A nanobody against a PIN domain-containing protein from Lentisphaerota

Target, PIN domain-containing protein: MFYADTSIVVAYYCAEEKSSEVEKLIVGSEDIAISMLAEVEFYSALSRKVRERTVTAKDARRISSQFELHLNGDYFTILQLESSHYAIARNWISNFDNSLRPLDALHLAIAFSNNIPIATSDKTLAKSADMLGVGSIPI
Starting binder, a nanobody (VHH): QVQLVESGGGLVQVGGSLRLSCVVSGSAFRIATVGWYRQAPGKRREMVADIRDDGSTDYAGSVKGRFTISRDNAKKTSYLQMNNVKPEDTGVYYCRLELLSDYWGQGTQVTVSS

Backbone model:
Amino acid sequence: MFYADTSIVVAYYCAEEKSSEVEKLIVGSEDIAISMLAEVEFYSALSRKVRERTVTAKDARRISSQFELHLNGDYFTILQLESSHYAIARNWISNFDNSLRPLDALHLAIAFSNNIPIATSDKTLAKSADMLGVGSIPI
Amino acid sequence: QVQLVESGGGLVQVGGSLRLSCVVSGSAFRIATVGWYRQAPGKRREMVADIRDDGSTDYAGSVKGRFTISRDNAKKTSYLQMNNVKPEDTGVYYCRLELLSDYWGQGTQVTVSS
């Protein structure tokens, strides 16, 4: 089981450069975890792609419908965001020795609390995971 | 590595019925299109039926109305119900898992006897 951050979800559904590498990770796994952060961030990323005209609104609706189909079909294990995750994330950021952004810190906190590695195509997030003792699967 | 295992092939009389199964390893089954293909001796592999992640289906014209494809996501299994079989249905039947890449089973032989 691994926790997928939003970069993994975007790379799979939006036909990006890393899509084939993400597929190899997916076919090798029995369980893939996300949180509701990834849901919100995925739609935000898709909205940005429409504004930047790298994805049409029609394609964005098709992509989002497929993502919703898989969410409703129990493909993903949904991990809950809890107050303890905010405390962990705040404590990490408050050490003032890293470049963690708030949402990245929350992703790491969820993976840490569930004792599972984080998969990401974000090199900065992967480095932060390593520094904080969270297992990482960099793509 | 994803693995696909077909079963249920064998000898069947003209006009008879046979049900093929394809069991797929891994959770990627739930997000894939699953297809059944067949290859008769000396012929190219041809599509028989597919079923998408949303449950929608397509059939080759030669089997429409006789064959039914289905999927059970909990069992990670696709079924091909073959009814009213004809001699031209003879061949090796392959399961295909379609993601960004294609994954194939080893096939199961179906032989229709007169």
């Amino acid at each position: 089981m691994f926790y997928a951050d939003t970069s993994i979800v975007v790379a799979y559904y939006c036909a990006e450069e890393k899509s084939s590498e993400v597929e190899k990770l997916i076919v090798g796994s029995e369980d893939i975890a996300i949180s509701m952060l990834a849901e919100v961030e995925f739609y935000s990323a898709l909205s940005r792609k429409v504004r930047e005209r790298t994805v049409t609104a029609k394609d964005a609706r098709r992509i989002s419908s497929q993502f919703e189909l898989h969410l409703n079909g129990d493909y993903f294990t949904i991990l809950q965001l809890e107050s303890s995750h905010y405390a962990i994330a705040r404590n990490w950021i408050s050490n003032f020795d890293n470049s963690l952004r708030p949402l990245d810190a929350l992703h790491l906190a969820i993976a840490f609390s569930n004792n599972i590695p984080i998969a990401t195509s974000d090199k900065t997030l992967a480095k932060s995971a390593d520094m904080l003792g969270v297992g990482s699967i960099p793509i | 590595q994803v693995q696909l295992v077909e079963s249920g092939g064998g000898l069947v009389q003209v006009g008879g019925s046979l049900r093929l199964s394809c069991v797929v390893s891994g959770s990627a089954f739930r997000i894939a299109t699953v297809g059944w293909y067949r290859q008769a001796p000396g012929k190219r592999r041809e599509m028989v039926a597919d079923i998408r992640d949303d449950g929608s289906t397509d059939y080759a014209g030669s089997v429409k109305g006789r064959f039914t494809i289905s999927r059970d996501n909990a069992k990670k299994t696709s079924y091909l119900q073959m009814n009213n079989v004809k001699p031209e249905d003879t061949g090796v039947y392959y399961c295909r898992l379609e993601l960004l890449s294609d994954y194939w089973g080893q096939g199961t032989q179906v032989t229709v006897s007169s």

Everything described here, structures and outcomes alike, was computed; no binding was measured in an assay. Numbering is sequential along each chain. The reference was always the best design so far, and each variant was compared with it.

The site lay on target helices carrying Y12, S19, E23, V27, Q66, L69 and H70, and on loops carrying E30, D74 and Y75. It mixed greasy and aromatic surface with acidic residues. In the starting binder, CDR1 covered V27, E30 and the Y75 region, with I31 set among Y12, H70 and Y75. In CDR2, D53 hydrogen-bonded to Q66 and H70. In CDR3, L100, S101 and Y103 gathered around E23, and framework K76 formed a salt bridge with E30.

1. The first variant carried one change, R30K, in CDR1. The binder's R30 had used its side chain to hydrogen-bond to the backbone of D74 on the target. The predicted effect was positive, by a plain margin, and K30 entered the reference. The lysine now lay against Y75, while the neighboring S27 lost a hydrogen bond to the backbone of S29. Lysine keeps the positive charge near acidic D74 with a slimmer end group, which may have suited this edge better.

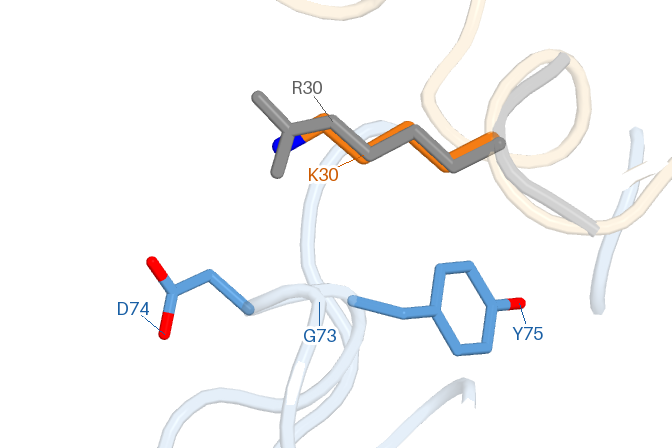
Close-up of R30K near target residues G73, D74 and Y75, with the old side chain in gray, the new one in orange and the target in blue. Each close-up shows one of several predicted models, with close polar atoms joined by dashes; the description keeps to bonds found in a majority of the models.

2. Next came two changes together, D53N in CDR2 and L100I in CDR3. D53 hydrogen-bonded to Q66 and H70 and rested on L69; L100 sat among Y12, S19 and E23, and its backbone hydrogen-bonded to E23. Computed binding went down by a large margin, so the reference stood. The model could not place either new residue reliably, so no new contacts can be read. Asparagine lacks aspartate's negative charge, which may have mattered, but the pair cannot be separated.

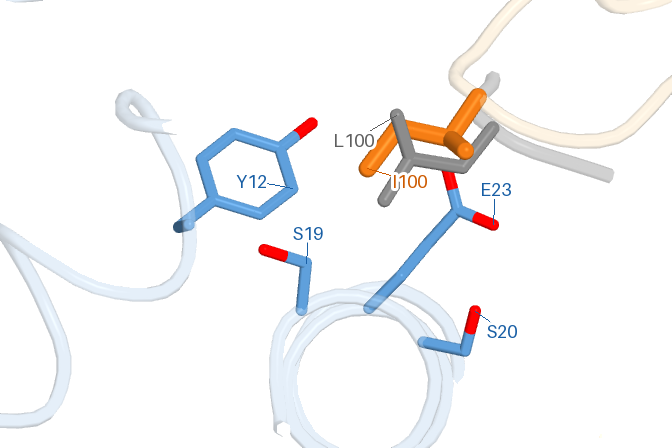
Close-up of L100I with target residues Y12, S19, S20 and E23.

3. This variant changed two neighbors in CDR1, G26K and S27N. G26 had only grazed S29 and E30, while the side chain of S27 hydrogen-bonded to the backbone of E30 and lay against Y75. By the score the variant was superior, plainly so, and both changes were carried forward. K26 formed a salt bridge with E30; N27 kept the hydrogen bond and the Y75 contact, and added contact with E30 itself. A positive charge facing an acidic residue is a likely contributor, though the two changes were not tested apart.

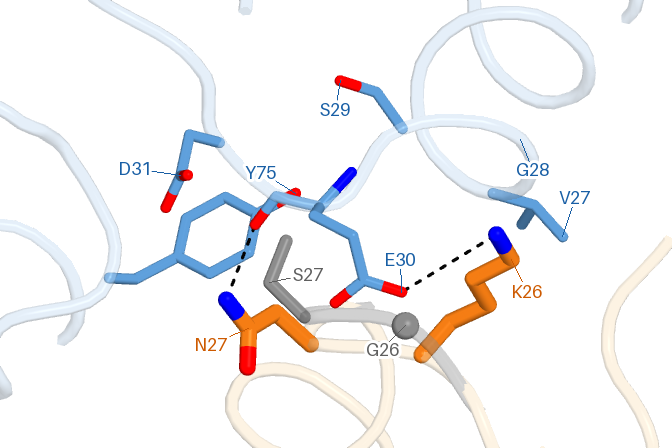
Close-up of G26K and S27N with target residues V27, G28, S29, E30, D31 and Y75.

4. A single change followed in CDR2, D54L. D54 had made only light contact with L69. The change was predicted to diminish binding strongly, and the reference kept its aspartate. Yet L54 rested more fully on L69, greasy against greasy, which on its own looks favorable. The contacts do not explain this result.

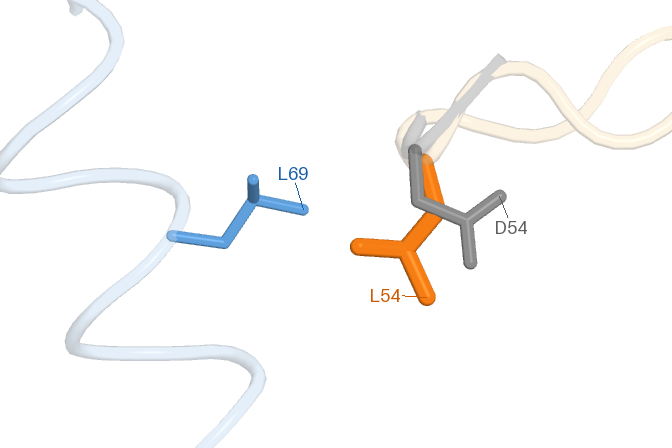
Close-up of D54L with target residue L69.

5. Here the changes were N27S in CDR1, restoring the starting residue, and S101R in CDR3. N27 held the backbone of E30 and touched E30 and Y75; S101 hydrogen-bonded to E23 through both its backbone and its side chain. The variant was far inferior by the score and was set aside. Neither new residue had a dependable position. Arginine's charge might seem a match for E23, but it is much larger than serine and may not have fitted.

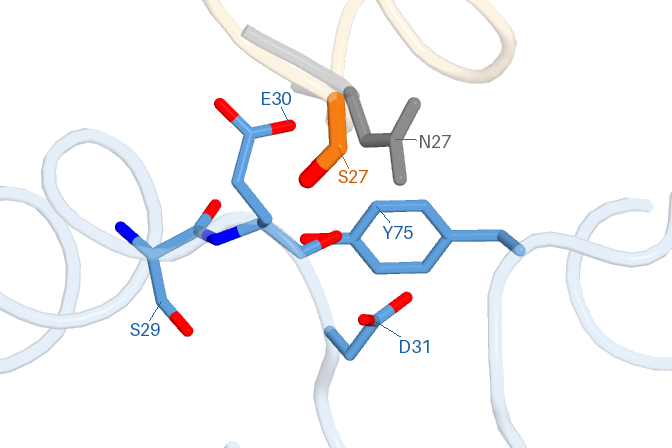
Close-up of N27S, laid onto the earlier design's pose, with target residues S29, E30, D31 and Y75.

6. The next pair was D53T and L100Y. D53 again supplied the hydrogen bonds to Q66 and H70, and L100 the greasy contact with Y12 and S19 beside E23. Computed binding fell sharply, and the reference was unchanged. Y100 actually gained contacts, reaching A15 and hydrogen-bonding to the backbone of Y12, but T53 merely brushed L69 and H70. K76 also lost its salt bridge with E30, and N27 its contact there. The lost polar contacts from position 53 are a plausible cause, though not an isolated one.

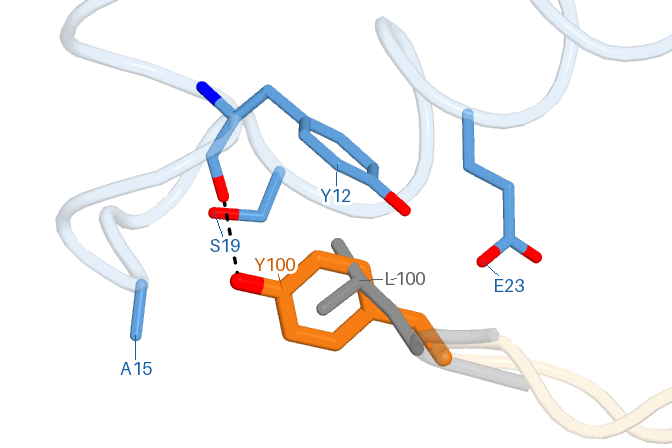
Close-up of L100Y with target residues Y12, A15, S19 and E23.

7. Two CDR3 positions changed at once, S101G and Y103M. S101 bonded to E23 through backbone and side chain; Y103 hydrogen-bonded to E23 and lay against V27. The predicted effect was strongly negative, and neither change was kept. No trustworthy placement emerged for the new residues. Glycine has no side chain with which to hold E23, which may be part of the story.

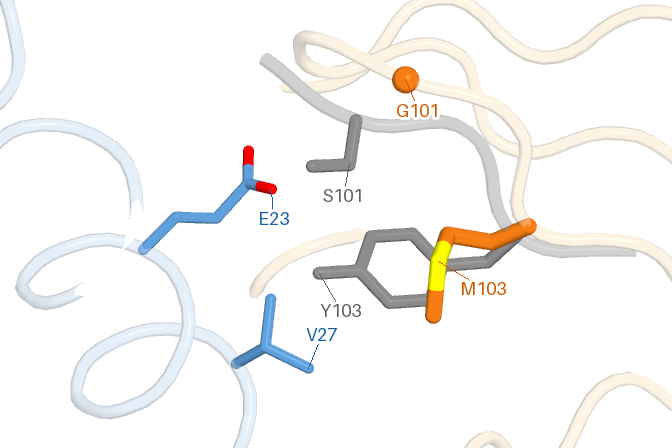
Close-up of S101G and Y103M, laid onto the earlier design's pose, with target residues E23 and V27.

8. L100H and Y103L were tried together. L100 still covered Y12, S19 and E23, and Y103 still joined E23 and V27. The variant came out inferior by the score, a plain loss rather than a large one, and the reference held. H100 hydrogen-bonded to the backbone of Y12 and kept its own backbone bond to E23, but no longer touched S19. L103 only skimmed V27, although K26 gained contact with E30. Leucine offers less surface than tyrosine's ring, which may explain the weaker coverage at 103.

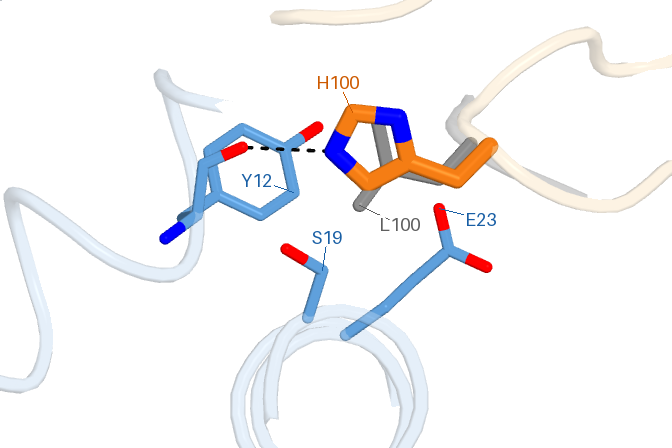
Close-up of L100H with target residues Y12, S19 and E23.

9. Back in CDR1, the changes were K26W and I31N. K26 made the salt bridge with E30, and I31 filled the space among Y12, H70 and Y75. Together they were predicted to diminish binding by a wide margin, so both original residues stayed. The new side chains could not be located with confidence. Tryptophan cannot replace lysine's charge, and asparagine is a polar substitute in a largely greasy spot; either could have hurt.

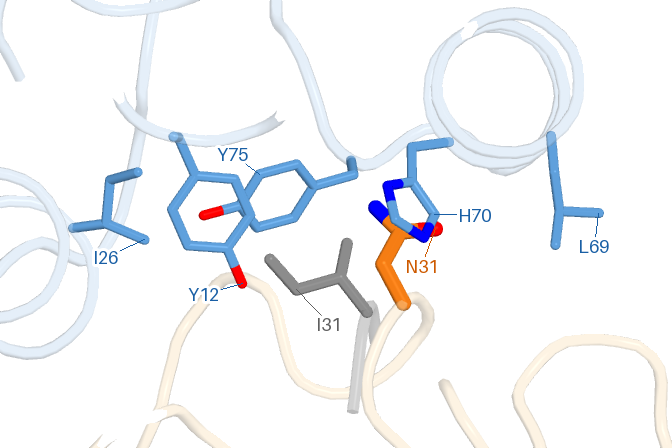
Close-up of I31N, laid onto the earlier design's pose, with target residues Y12, I26, L69, H70 and Y75.

10. A28M in CDR1 was paired with L99N in CDR3. The small A28 sat against V27, and L99 lay against E23. Computed binding dropped steeply, and the reference was retained. Once more the model gave no reliable contacts for the new residues. Methionine's extra length beside V27 may have been hard to accommodate, but the swap at 99 could equally be responsible.

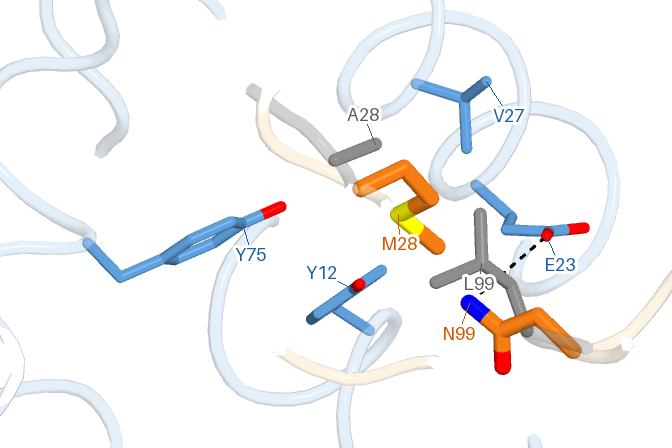
Close-up of A28M and L99N with target residues Y12, E23, V27 and Y75.

11. This variant combined R52F in CDR2 with Y103W in CDR3. R52 had no steady contact with the target, whereas Y103 hydrogen-bonded to E23 and lay against V27. Binding was predicted to get a plain boost, and both changes joined the reference. F52 still made no steady contact. W103 gave up the hydrogen bond but spread over both E23 and V27; K30 gained contact with D74, and L99 drew back from E23. Tryptophan's broad aromatic surface is the likelier source of the gain, though F52 was never tested alone.

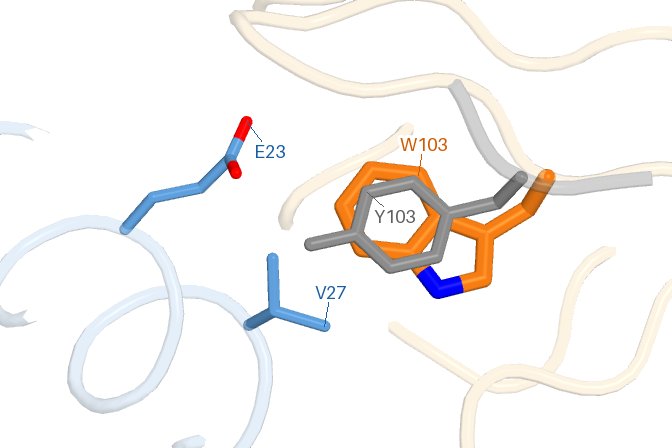
Close-up of Y103W with target residues E23 and V27.

12. Two adjacent CDR3 residues changed next, L100F and S101I. L100 contacted Y12, S19 and E23, and S101 held E23 by backbone and side chain. The predicted effect was negative and large, leaving the reference as it was. The interface could not be modelled dependably with these residues. Isoleucine's side chain cannot hydrogen-bond to E23 as serine's did, a reasonable but unproven explanation.

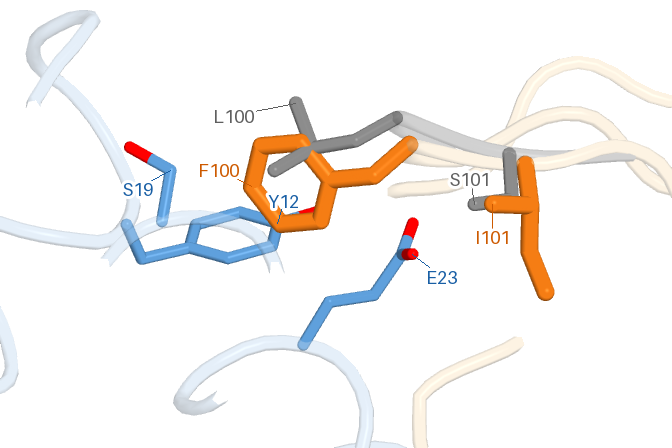
Close-up of L100F and S101I, laid onto the earlier design's pose, with target residues Y12, S19 and E23.

13. K30G and L99F were made together. K30 now formed a salt bridge with D74 and also touched Y75, while L99 made only slight contact with Y12, E23 and V27. The variant proved far inferior by the score and was not adopted. Neither replacement settled into a believable position. Glycine removes the positive charge facing D74, which probably did not help, but the phenylalanine may also have contributed.

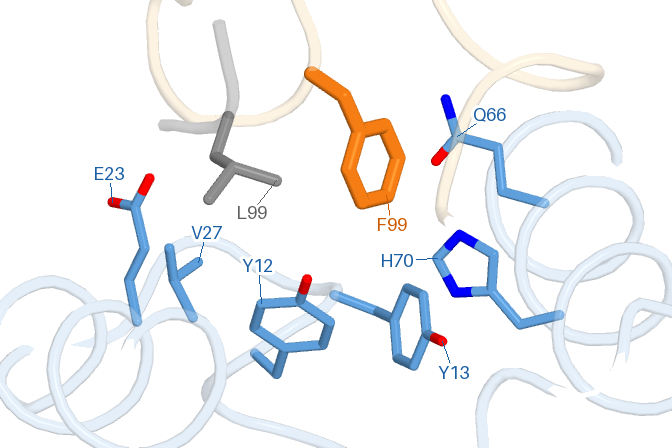
Close-up of L99F with target residues Y12, Y13, E23, V27, Q66 and H70.

14. The changes here were D53Y in CDR2 and L99Y in CDR3. D53 was still hydrogen-bonded to Q66 and H70 and resting on L69; L99 remained a marginal contact. Computed binding went down heavily, and the reference survived intact. No new contacts could be assigned. Tyrosine at 53 is bulkier and lacks aspartate's charge, but this pair alone cannot show which position did the damage.

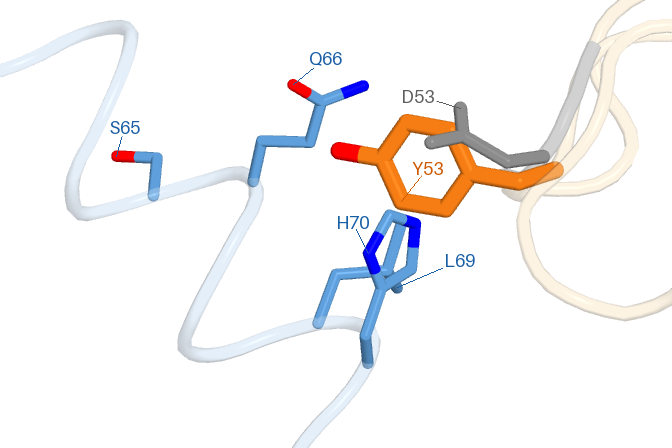
Close-up of D53Y, laid onto the earlier design's pose, with target residues S65, Q66, L69 and H70.

15. L99Y was then made by itself, against the same reference. L99 had only its slight contacts with Y12, E23 and V27 to lose. Even so, the change was predicted to diminish binding by a large margin, and leucine stayed. The model again found no dependable position for the tyrosine. L99Y was therefore damaging enough alone, leaving the effect of D53Y unknown. The larger ring may simply lack room there.

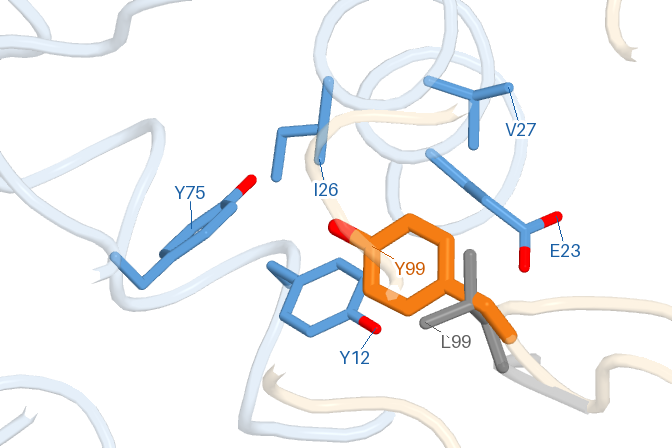
Close-up of L99Y, laid onto the earlier design's pose, with target residues Y12, E23, I26, V27 and Y75.

The best design overall was the reference formed at variant 11, carrying G26K, S27N, R30K, R52F and Y103W. It was predicted to bind far better than the start.

Final binder: QVQLVESGGGLVQVGGSLRLSCVVSKNAFKIATVGWYRQAPGKRREMVADIFDDGSTDYAGSVKGRFTISRDNAKKTSYLQMNNVKPEDTGVYYCRLELLSDWWGQGTQVTVSS

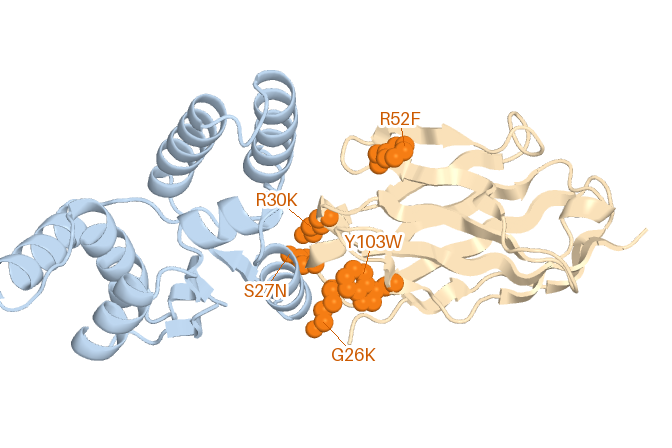
The whole final complex, with the target in pale blue, the binder in pale orange and the side chains that differ from the start as orange spheres.

What does this target want from a binder? The predictions favor positive charge in CDR1 facing the acidic loops: lysine at 26 for E30 and lysine at 30 for D74, with asparagine at 27 holding the backbone of E30. Only R30K was tested alone. They also favor keeping small A28 against V27 and greasy I31 among Y12, H70 and Y75, though each was challenged only in a pair.

In CDR2, aspartate at 53 suits Q66 and H70; asparagine, threonine and tyrosine all appeared in losing pairs. D54 is best left alone, since leucine there lost badly by itself.

In CDR3, the predictions favor leucine at 100, serine at 101 to hold E23, and a broad aromatic residue at 103, where tryptophan came out ahead and methionine and leucine appeared in losing pairs. Leucine at 99 should stay: tyrosine failed there even alone. The main things to avoid are bulk at 99, loss of the acidic side chain at 54, and judging a change by its contact count, because added contacts did not always bring better predicted binding.